Changes to an antibody Fv against an HD Cas3-type domain

The target is an HD Cas3-type domain-containing protein from Streptomycetaceae: MGLDQHLRETEEEARALTAVLPGPRGAQQEAVAVAARLHDLGKCHGVFQAKLRDGGGDPPEGLLAKSRAPWNNGVSARPHFRHELVSALLLLDGDHWHRPGLDPSLVTYLVATHHGQVRVSVRPEPGEEAGTLLGVREGDRTPSVAVSSGEHFPARRLSPAAPFRPDGRWPALVAALLADPALGPFRLAHLECLVRTADWRSSARHDGPV

The starting Fv, with each chain numbered sequentially: VH: QVQLVQSGAEVKKPGSSVKVSCKASGYTVSSSQMHWVRQAPGQGLEWIGYIFPRSDNEEYNQKFKDKATITADESTNTAYMELSSLRSEDTAVYYCARDYRPIYYWGQGTLVTVSS VL: DIQMTQSPSTLSASVGDRVTITCSASSSINFIHWYQQKPGKAPKLLIYTTSNLQSGVPARFSGSGSGTEFTLTISSLQPDDFATYYCHQDVYVTPTFGQGTKVEVK

A model of the two together, with the target as the first chain:
């Protein structure tokens, strides 16, 4: 399944969920939908794409969101790789995707945290090489990636250490969201759950009948 | 409205250096990659490098790694490119350009002429 | 580095002609962008990500392609379209431009 198709379908599921649930205000509702649309941008990273293409068959053109074969961490050079950390880096570093009425900090938070592996404190896994954070190495390059809503994220060199260190932009972003009277830890957890649920529902569209 | 306004034309002797400025308005210079692109007379576009101040990131075309130095001053919202050890083949129009949805906003260009 | 090669280098055309410019990449890339440049002016983005028209660009411009081969088409050339056109890749490694295609009056 192509990355752009997956992102579009996840946004559709997020909008369907928030349309029937009382509670999220307009800005929070929009943040969930946009986070769903952007949640897997980090799959553009070569480590992730290489693992998907090792699944056999003729390789499709473009970026993949999923392979036809089961994921096999046993052969990965970077078994701790978290694409959502890459997604968060792409969102932290530009304002071209911002829109009026959208909270970009909340979107970035929801994108980073939707798998539960990127939290307030982000630390290397035991045994990771120096300069690597959750499988993302200093100096890794991402290609440019475009989503069908028109956003183009530039090709760049990644530097995960700076924003995720204790005095970096990520902990400051999380602290501000936790301190926001309209949010706080329980509302944030609820919004995370909505993004995760939308991701599950969009993925289930392409699973066979059970 | 986003604008990029570059410093004026320069005439330089071989072996000297030049610093071209690119003042941004309508956005914060740290929030996007600022690229530099040159165009020699009658020639095509050639990418020099970029700076991305928010990430403390810079990238150079290997051809220009020892020739160009790209910096930014967030307090004045201005990017700079310094060219060192100028030679006659460095005669070109130099553009700053903001990467927004790919490169979309361009400065007006700065002609640097290197002659004895 | 990915080399971008445009064909033709120069193209003579008349108003109303269908104009096609090709861009070949030295290895497969996900998408390209097209720029128009007139003498003494900075380049102007026409088409991004292969086929999307930038706001304010006339519908007579279109882009297509994939892999290593990409095409810019002007369906009915207008007087304002006599210019130099560049393809550009920013997907991998050093961003690169094609050498340009000058579309001139004949």
């Amino acid at each position: 399944m192509g990355l752009d198709q997956h992102l579009r379908e996840t946004e559709e599921e997020a909008r369907a969920l928030t349309a029937v649930l009382p509670g999220p205000r307009g800005a929070q509702q929009e943040a969930v939908a946009v986070a769903a649309r952007l949640h897997d941008l980090g799959k553009c990273h070569g480590v992730f794409q290489a693992k998907l293409r090792d699944g056999g068959g003729d390789p499709p053109e473009g970026l993949l969101a999923k392979s036809r074969a089961p994921w096999n961490n046993g052969v990965s050079a970077r078994p701790h790789f978290r694409h959502e950390l890459v997604s968060a880096l792409l969102l932290l570093d530009g304002d071209h995707w911002h829109r009026p009425g959208l909270d970009p900090s909340l979107v970035t938070y929801l994108v980073a945290t939707h798998h539960g592996q990127v939290r307030v404190s982000v630390r290397p896994e035991p045994g990771e090489e120096a300069g690597t954070l959750l499988g993302v190495r200093e100096g890794d390059r991402t290609p440019s990636v475009a989503v069908s809503s028109g956003e183009h994220f530039p090709a760049r060199r990644l530097s995960p250490a700076a924003p995720f260190r204790p005095d970096g932009r990520w902990p400051a972003l999380v602290a501000a969201l936790l301190a926001d009277p309209a949010l706080g830890p329980f509302r944030l957890a609820h919004l995370e759950c909505l993004v995760r649920t939308a991701d599950w529902r969009s993925s289930a569209r392409h699973d066979g009948p059970v | 409205q986003v604008q990029l306004v570059q410093s004026g034309a320069e005439v330089k002797k071989p072996g000297s250096s030049v610093k071209v400025s690119c003042k941004a308005s309508g956005y914060t210079v740290s929030s996007s990659q600022m690229h530099w692109v040159r165009q020699a007379p009658g020639q095509g576009l050639e990418w020099i490098g970029y700076i991305f101040p928010r990430s403390d990131n810079e990238e150079y075309n290997q051809k220009f790694k020892d020739k160009a130095t790209i910096t930014a001053d967030e307090s004045t919202n201005t990017a700079y490119m310094e060219l060192s050890s100028l030679r006659s083949e460095d005669t070109a129009v130099y553009y700053c350009a903001r990467d927004y949805r790919p490169i979309y906003y361009w400065g007006q260009g700065t002609l640097v002429t290197v002659s004895s | 580095d990915i080399q971008m090669t445009q064909s033709p280098s120069t193209l003579s055309a008349s108003v109303g002609d269908r104009v096609t410019i090709t861009c070949s990449a030295s290895s497969s890339i996900n998408f390209i962008h097209w720029y128009q440049q007139k003498p003494g002016k900075a380049p102007k983005l026409l088409i991004y990500t292969t086929s999307n028209l930038q706001s304010g660009v006339p519908a007579r411009f279109s882009g297509s392609g994939s892999g290593t081969e990409f095409t810019l088409t002007i369906s009915s050339l207008q007087p304002d379209d006599f210019a130099t056109y560049y393809c550009h890749q920013d997907v991998y490694v050093t961003p690169t431009f094609g050498q340009g295609t000058k579309v001139e009056v004949k």

All structures and binding effects here are computed, not measured, and may be mistaken.

The heavy Ser55Glu mutant is predicted to bind far worse than the starting design, our running best. This CDR-H2 serine hydrogen-bonds to the target's Asp93 and Arg156, whereas the mutant cannot be placed reliably on the target. Glutamate may be too long here, and it would bring an acid up to the target's Asp93.

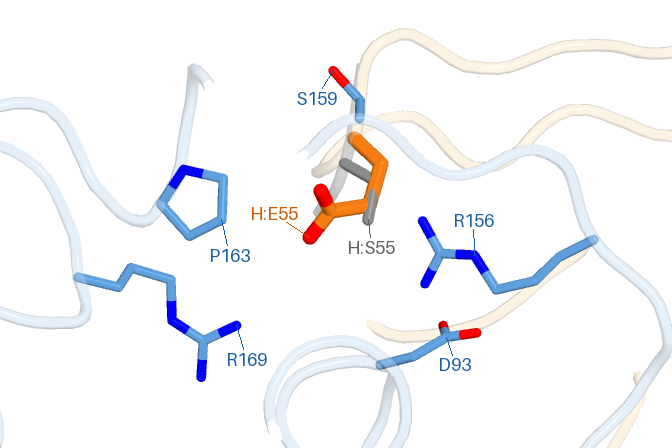
Heavy Ser55Glu near the target's Asp93 and Arg156, with the old side chain gray, the new one orange and target residues blue. Here and below, any dashes link polar atoms that lie close in one sampled model; the discussion ignores those that don't recur across predictions.

With heavy Arg54Tyr, interaction with the target is expected to be strongly disfavored. The arginine rests against the target's Asp93 but also sits near the like charge of its Arg169. Although tyrosine would remove that repulsion, no convincing complex emerges, so perhaps a flexible, positive side chain beside the aspartate matters more.

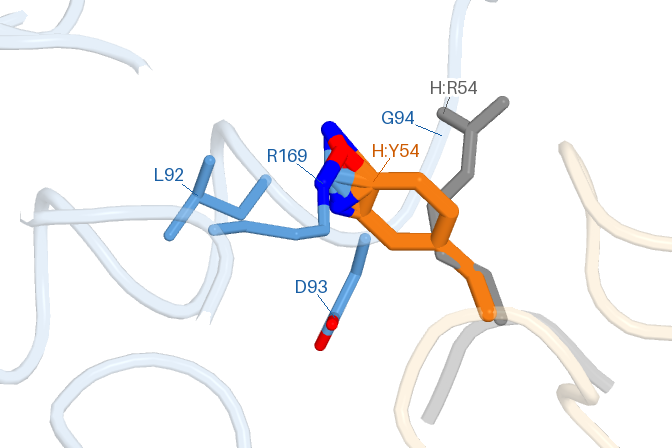
Heavy Arg54Tyr with the target's Asp93 and Arg169.

Heavy Arg54Ala/Glu59Asp with light Tyr48His is predicted to be very detrimental to binding, and the pose becomes uncertain. Alanine gives up the side chain that meets the target's Asp93, while aspartate shortens the acid that forms salt bridges with its Arg141 and Arg157. The light framework tyrosine only grazes the target's Gly150. We cannot apportion the loss among these changes.

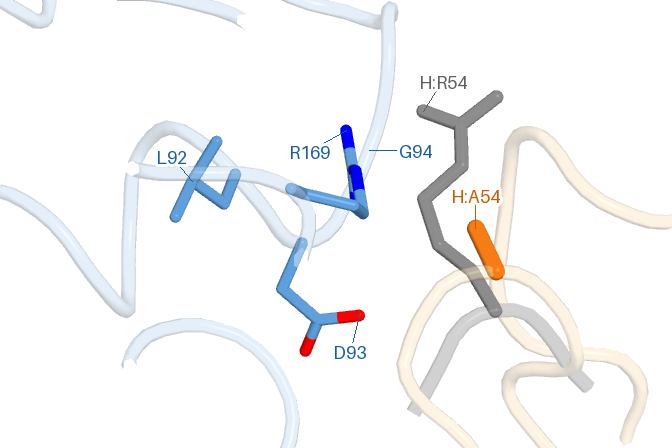
Heavy Arg54Ala with the target's Asp93 and Arg169.

Light His33Leu gives a far poorer predicted binder than the running best, with no dependable pose. This CDR-L1 histidine only brushes the target's His152, so its contacts do not explain the loss. It may help shape the neighboring loops.

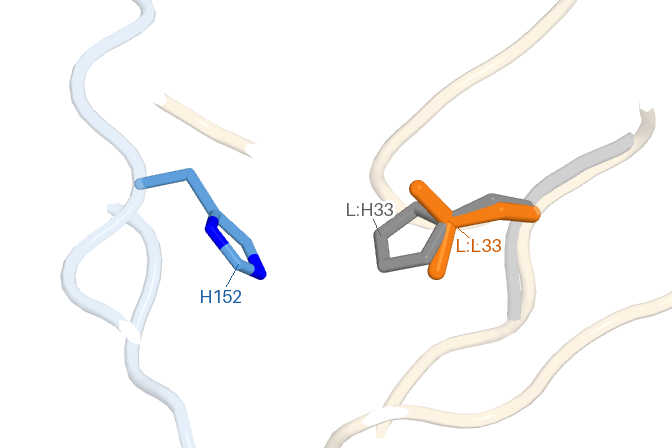
Light His33Leu, superposed on the earlier pose, beside the target's His152.

Under heavy Ser55Lys, the modelled interaction is heavily disfavored. The serine's hydrogen bonds to the target's Asp93 and Arg156 give way to an unsettled complex. Since long side chains of either charge fare badly, I suspect this spot needs something small and polar.

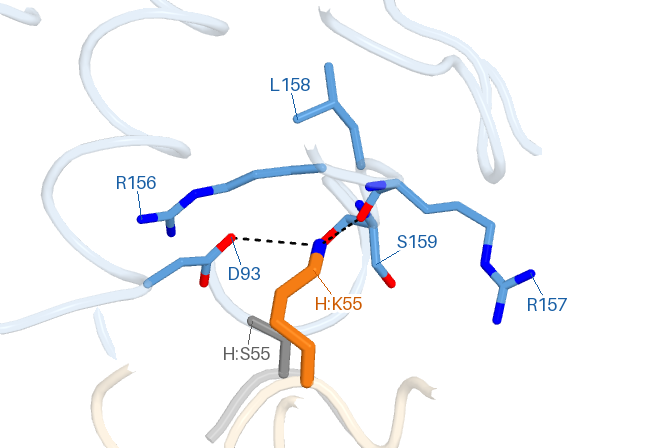
Heavy Ser55Lys with the target's Asp93 and Arg156.

Heavy Ser31Asp with light Phe31Ser/Tyr48Asn is predicted to harm binding severely, and the Fv finds no clear seat. Heavy Ser31 hydrogen-bonds to the target's Asp95, which an aspartate could repel. Light Phe31 covers the target's Ser144, Val145, Ala146 and His152, a surface too broad for serine, and light Tyr48 loses its ring too. Any of these could contribute.

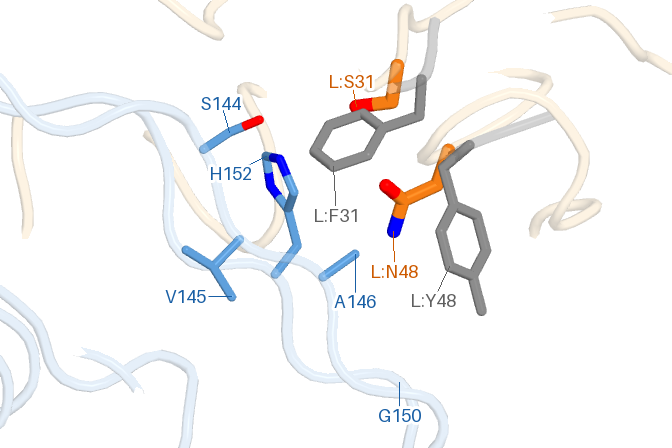
Light Phe31Ser/Tyr48Asn with the target's Ser144, Ala146, Gly150 and His152.

The heavy Glu58Thr mutant is a much weaker predicted binder than the running best, and its position on the target is unresolved. Glu58 hydrogen-bonds to the target's Arg157 through its backbone, which threonine also has. The contacts therefore offer little explanation, though a branched side chain might disturb CDR-H2.

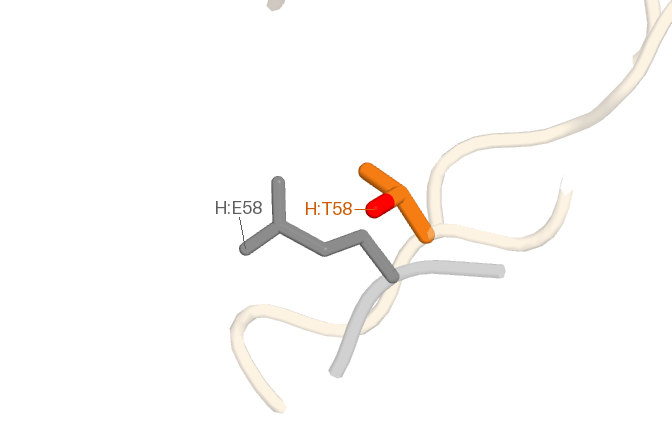
Heavy Glu58Thr, with no target residue near enough to draw.

With heavy Glu59Arg/Arg98Tyr and light His33Phe, binding is expected to be strongly disfavored, and no trustworthy pose results. Arginine at heavy 59 would face the target's Arg141 and Arg157, and tyrosine cannot keep heavy Arg98's salt bridge to the target's Asp95. Broken charge pairing is a plausible cause, but light His33 is also sensitive on its own.

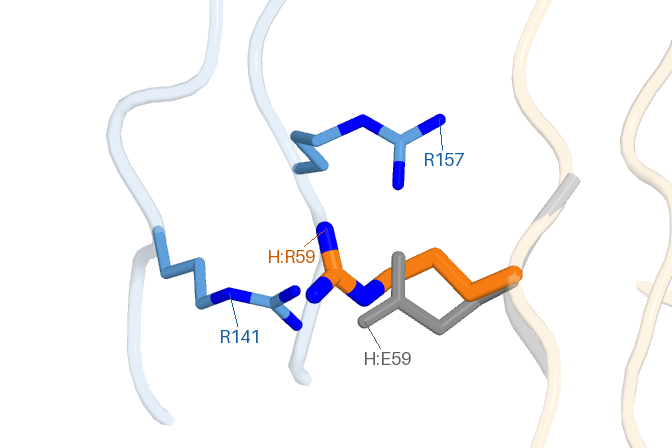
Heavy Glu59Arg, superposed on the earlier pose, with the target's Arg141 and Arg157.

Heavy Asn57Phe is predicted to be highly detrimental, leaving the binding mode undefined. The asparagine makes only glancing contact with the target's Arg157 and Ser159. A large nonpolar ring may fit poorly along this polar stretch.

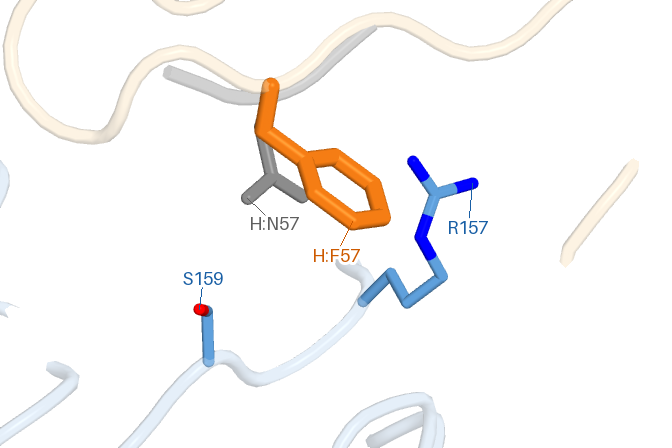
Heavy Asn57Phe, superposed on the earlier pose, with the target's Arg157 and Ser159.

Light Val93Leu makes a better predicted binder and becomes the running best. The CDR-L3 valine has no lasting contact, but leucine reaches the target's Arg141, Ala155 and Arg156, probably using the arginines' aliphatic stems as a hydrophobic surface. The heavy chain gains too: its Tyr50 lies against the target's Arg156 and hydrogen-bonds to the backbone of Arg157, and its Ser31 adds a backbone hydrogen bond with the target's Asp95.

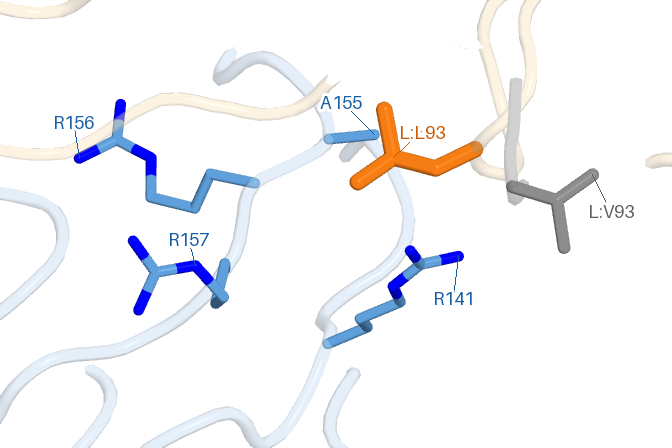
Light Val93Leu with the target's Arg141, Ala155 and Arg156.

Adding heavy Ser31Asn and light Phe31Gln/Asp90Thr is expected to disfavor the interaction greatly, and the Fv no longer docks convincingly. Heavy Ser31 holds the target's Asp95, light Phe31 lies across its Ser144, Ala146 and His152, and light Asp90 hydrogen-bonds to its Ser144 and His152. The replacements are all polar but may lack the right shape, and their effects are not separable.

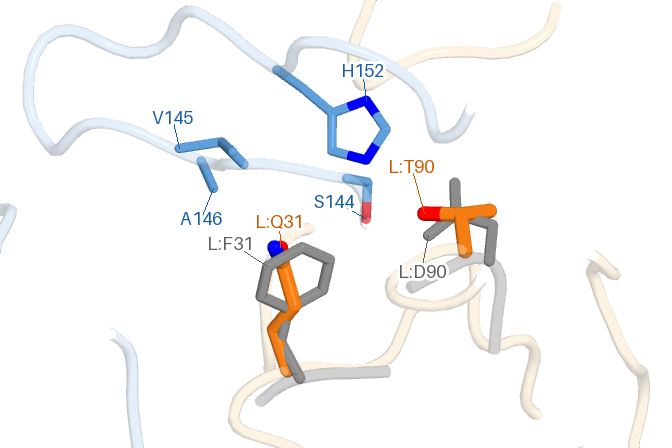
Light Phe31Gln/Asp90Thr, superposed on the earlier pose, with the target's Ser144, Ala146 and His152.

Heavy Arg101Leu is predicted to be roughly neutral for binding and is not kept. This CDR-H3 position trades a hydrogen bond to the backbone of the target's His96 for packing against its His152 and Pro154. Heavy Ser55 gains a hydrogen bond to the target's Asp93, while heavy Tyr100, light Phe31 and light Asp90 each give up contact. The gains and losses seem to cancel.

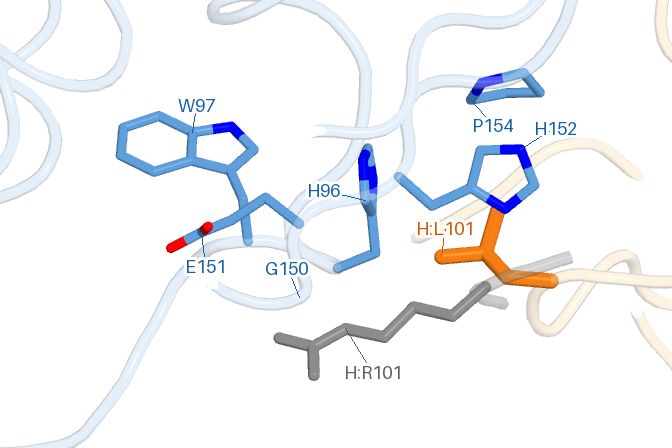
Heavy Arg101Leu with the target's His96, His152 and Pro154.

The heavy Asp99Tyr mutant is predicted to bind better than the running best, and replaces it. Both side chains touch the target's Pro154, but an aromatic ring is probably a better partner for proline than a carboxylate, which is costly to bury. Heavy Arg101 takes over from heavy Tyr100 against the target's His96. The gain comes even though heavy Glu58 and Glu59 lose their hydrogen bond and salt bridge, respectively, to the target's Arg157.

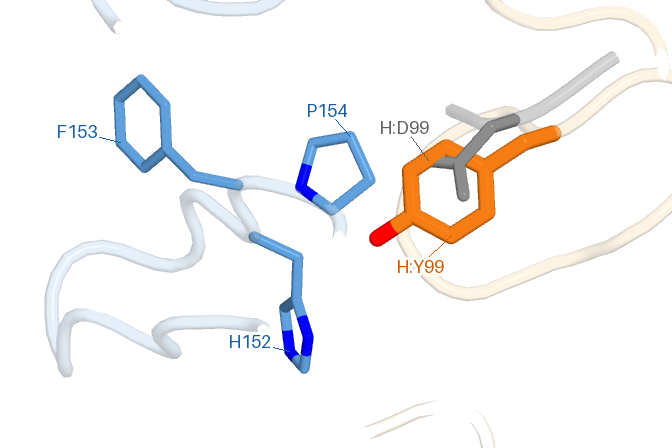
Heavy Asp99Tyr with the target's His152, Phe153 and Pro154.

With heavy Asn57Ser, the computed interaction is sharply disfavored. By now the asparagine hydrogen-bonds to the backbone of the target's Arg157, and serine does the same. Heavy Glu59 swaps packing on that arginine for a salt bridge, heavy Phe52 leaves the target's Gly94, and heavy Ser55 and Tyr100 gain contact. None of this explains so large a drop, but with phenylalanine also failing, asparagine's particular size and polarity may matter.

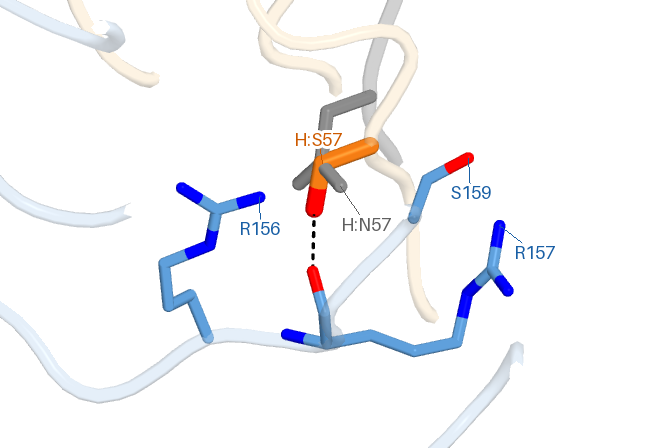
Heavy Asn57Ser with the target's Arg156, Arg157 and Ser159.

Heavy Phe52Val/Ser55Lys/Glu59Gln is predicted to damage binding badly, with no credible complex. Valine removes the ring that covers the target's Asp93 and Gly94, and glutamine lacks the charge for the salt bridge to its Arg141. Heavy Ser55 now just skims the target's Asp93, but lysine there has already failed alone, so we learn little about the other changes.

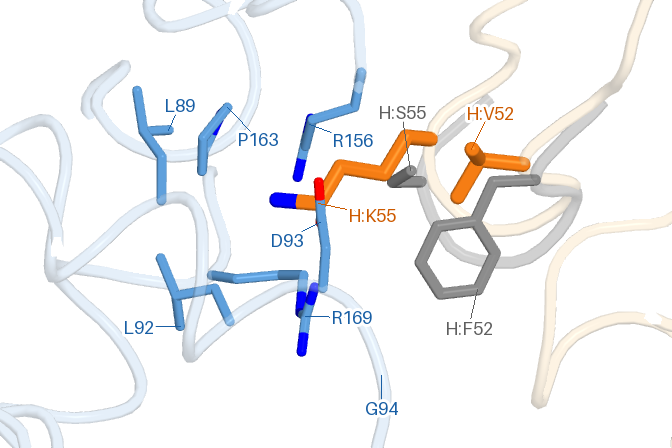
Heavy Ser55Lys/Phe52Val, superposed on the earlier pose, with the target's Asp93, Gly94 and Arg156.

Heavy Phe52Trp/Pro102Ala with light Asn30Asp gives a better predicted binder than the running best, and all three changes are kept. Tryptophan retains the target's Asp93 and Gly94 and extends to its Pro154 and Arg156, while heavy Ser55 settles against that aspartate. Heavy Ala102 gives up the proline's contact with the target's His152, and light 30 has no persistent contact either way. The broader ring is an attractive explanation, but it is not tested alone.

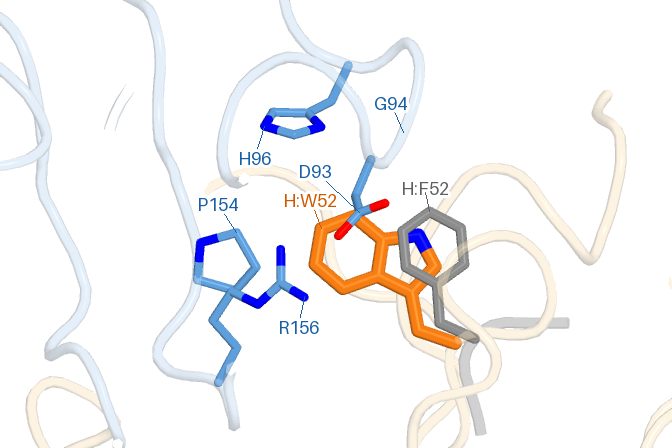
Heavy Phe52Trp with the target's Asp93, Gly94, Pro154 and Arg156.

The best design overall carries heavy Phe52Trp/Asp99Tyr/Pro102Ala and light Asn30Asp/Val93Leu. It is predicted to bind far better than the start, with moderate confidence in the modelled interface.

Its sequence is: VH: QVQLVQSGAEVKKPGSSVKVSCKASGYTVSSSQMHWVRQAPGQGLEWIGYIWPRSDNEEYNQKFKDKATITADESTNTAYMELSSLRSEDTAVYYCARYYRAIYYWGQGTLVTVSS VL: DIQMTQSPSTLSASVGDRVTITCSASSSIDFIHWYQQKPGKAPKLLIYTTSNLQSGVPARFSGSGSGTEFTLTISSLQPDDFATYYCHQDVYLTPTFGQGTKVEVK

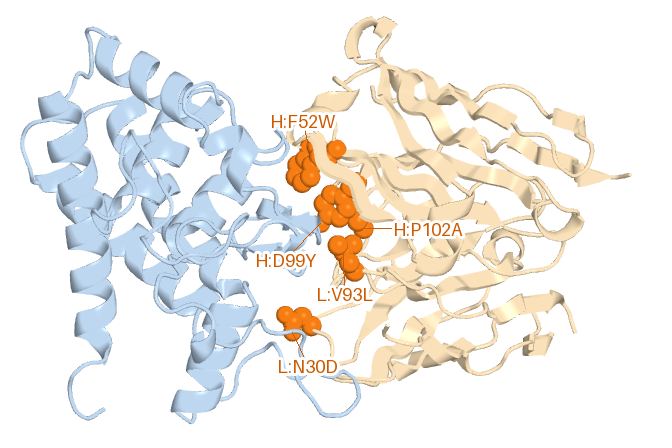
The final complex, with the target pale blue, the binder pale orange and the changed side chains as orange spheres.

For this target, the predictions favor large aromatic and aliphatic side chains around its Pro154, Ala155 and Arg156. Tyrosine at heavy 99 and leucine at light 93 have the clearest support, with tryptophan at heavy 52 helping as part of a group and heavy Tyr50 alongside. Around this patch, the favored design keeps small serines at heavy 31 and 55 for the target's Asp95 and Asp93, asparagine at heavy 57 for its Arg157 backbone, and glutamate at heavy 59 for its Arg141. Heavy Gln33 hydrogen-bonds to the target's Ala155 backbone, and light Asp90, Val91 and Tyr92 hold its Pro143–Ser144 loop. Heavy 101 accepts arginine or leucine.

The predictions argue against long charged side chains at heavy 55, phenylalanine or serine at heavy 57, and tyrosine at heavy 54. They also warn against heavy Glu58Thr and light His33Leu, even though the original side chains hardly meet the target. Replacing heavy Glu59 or light Phe31 looks risky too, although that evidence comes only from combined changes.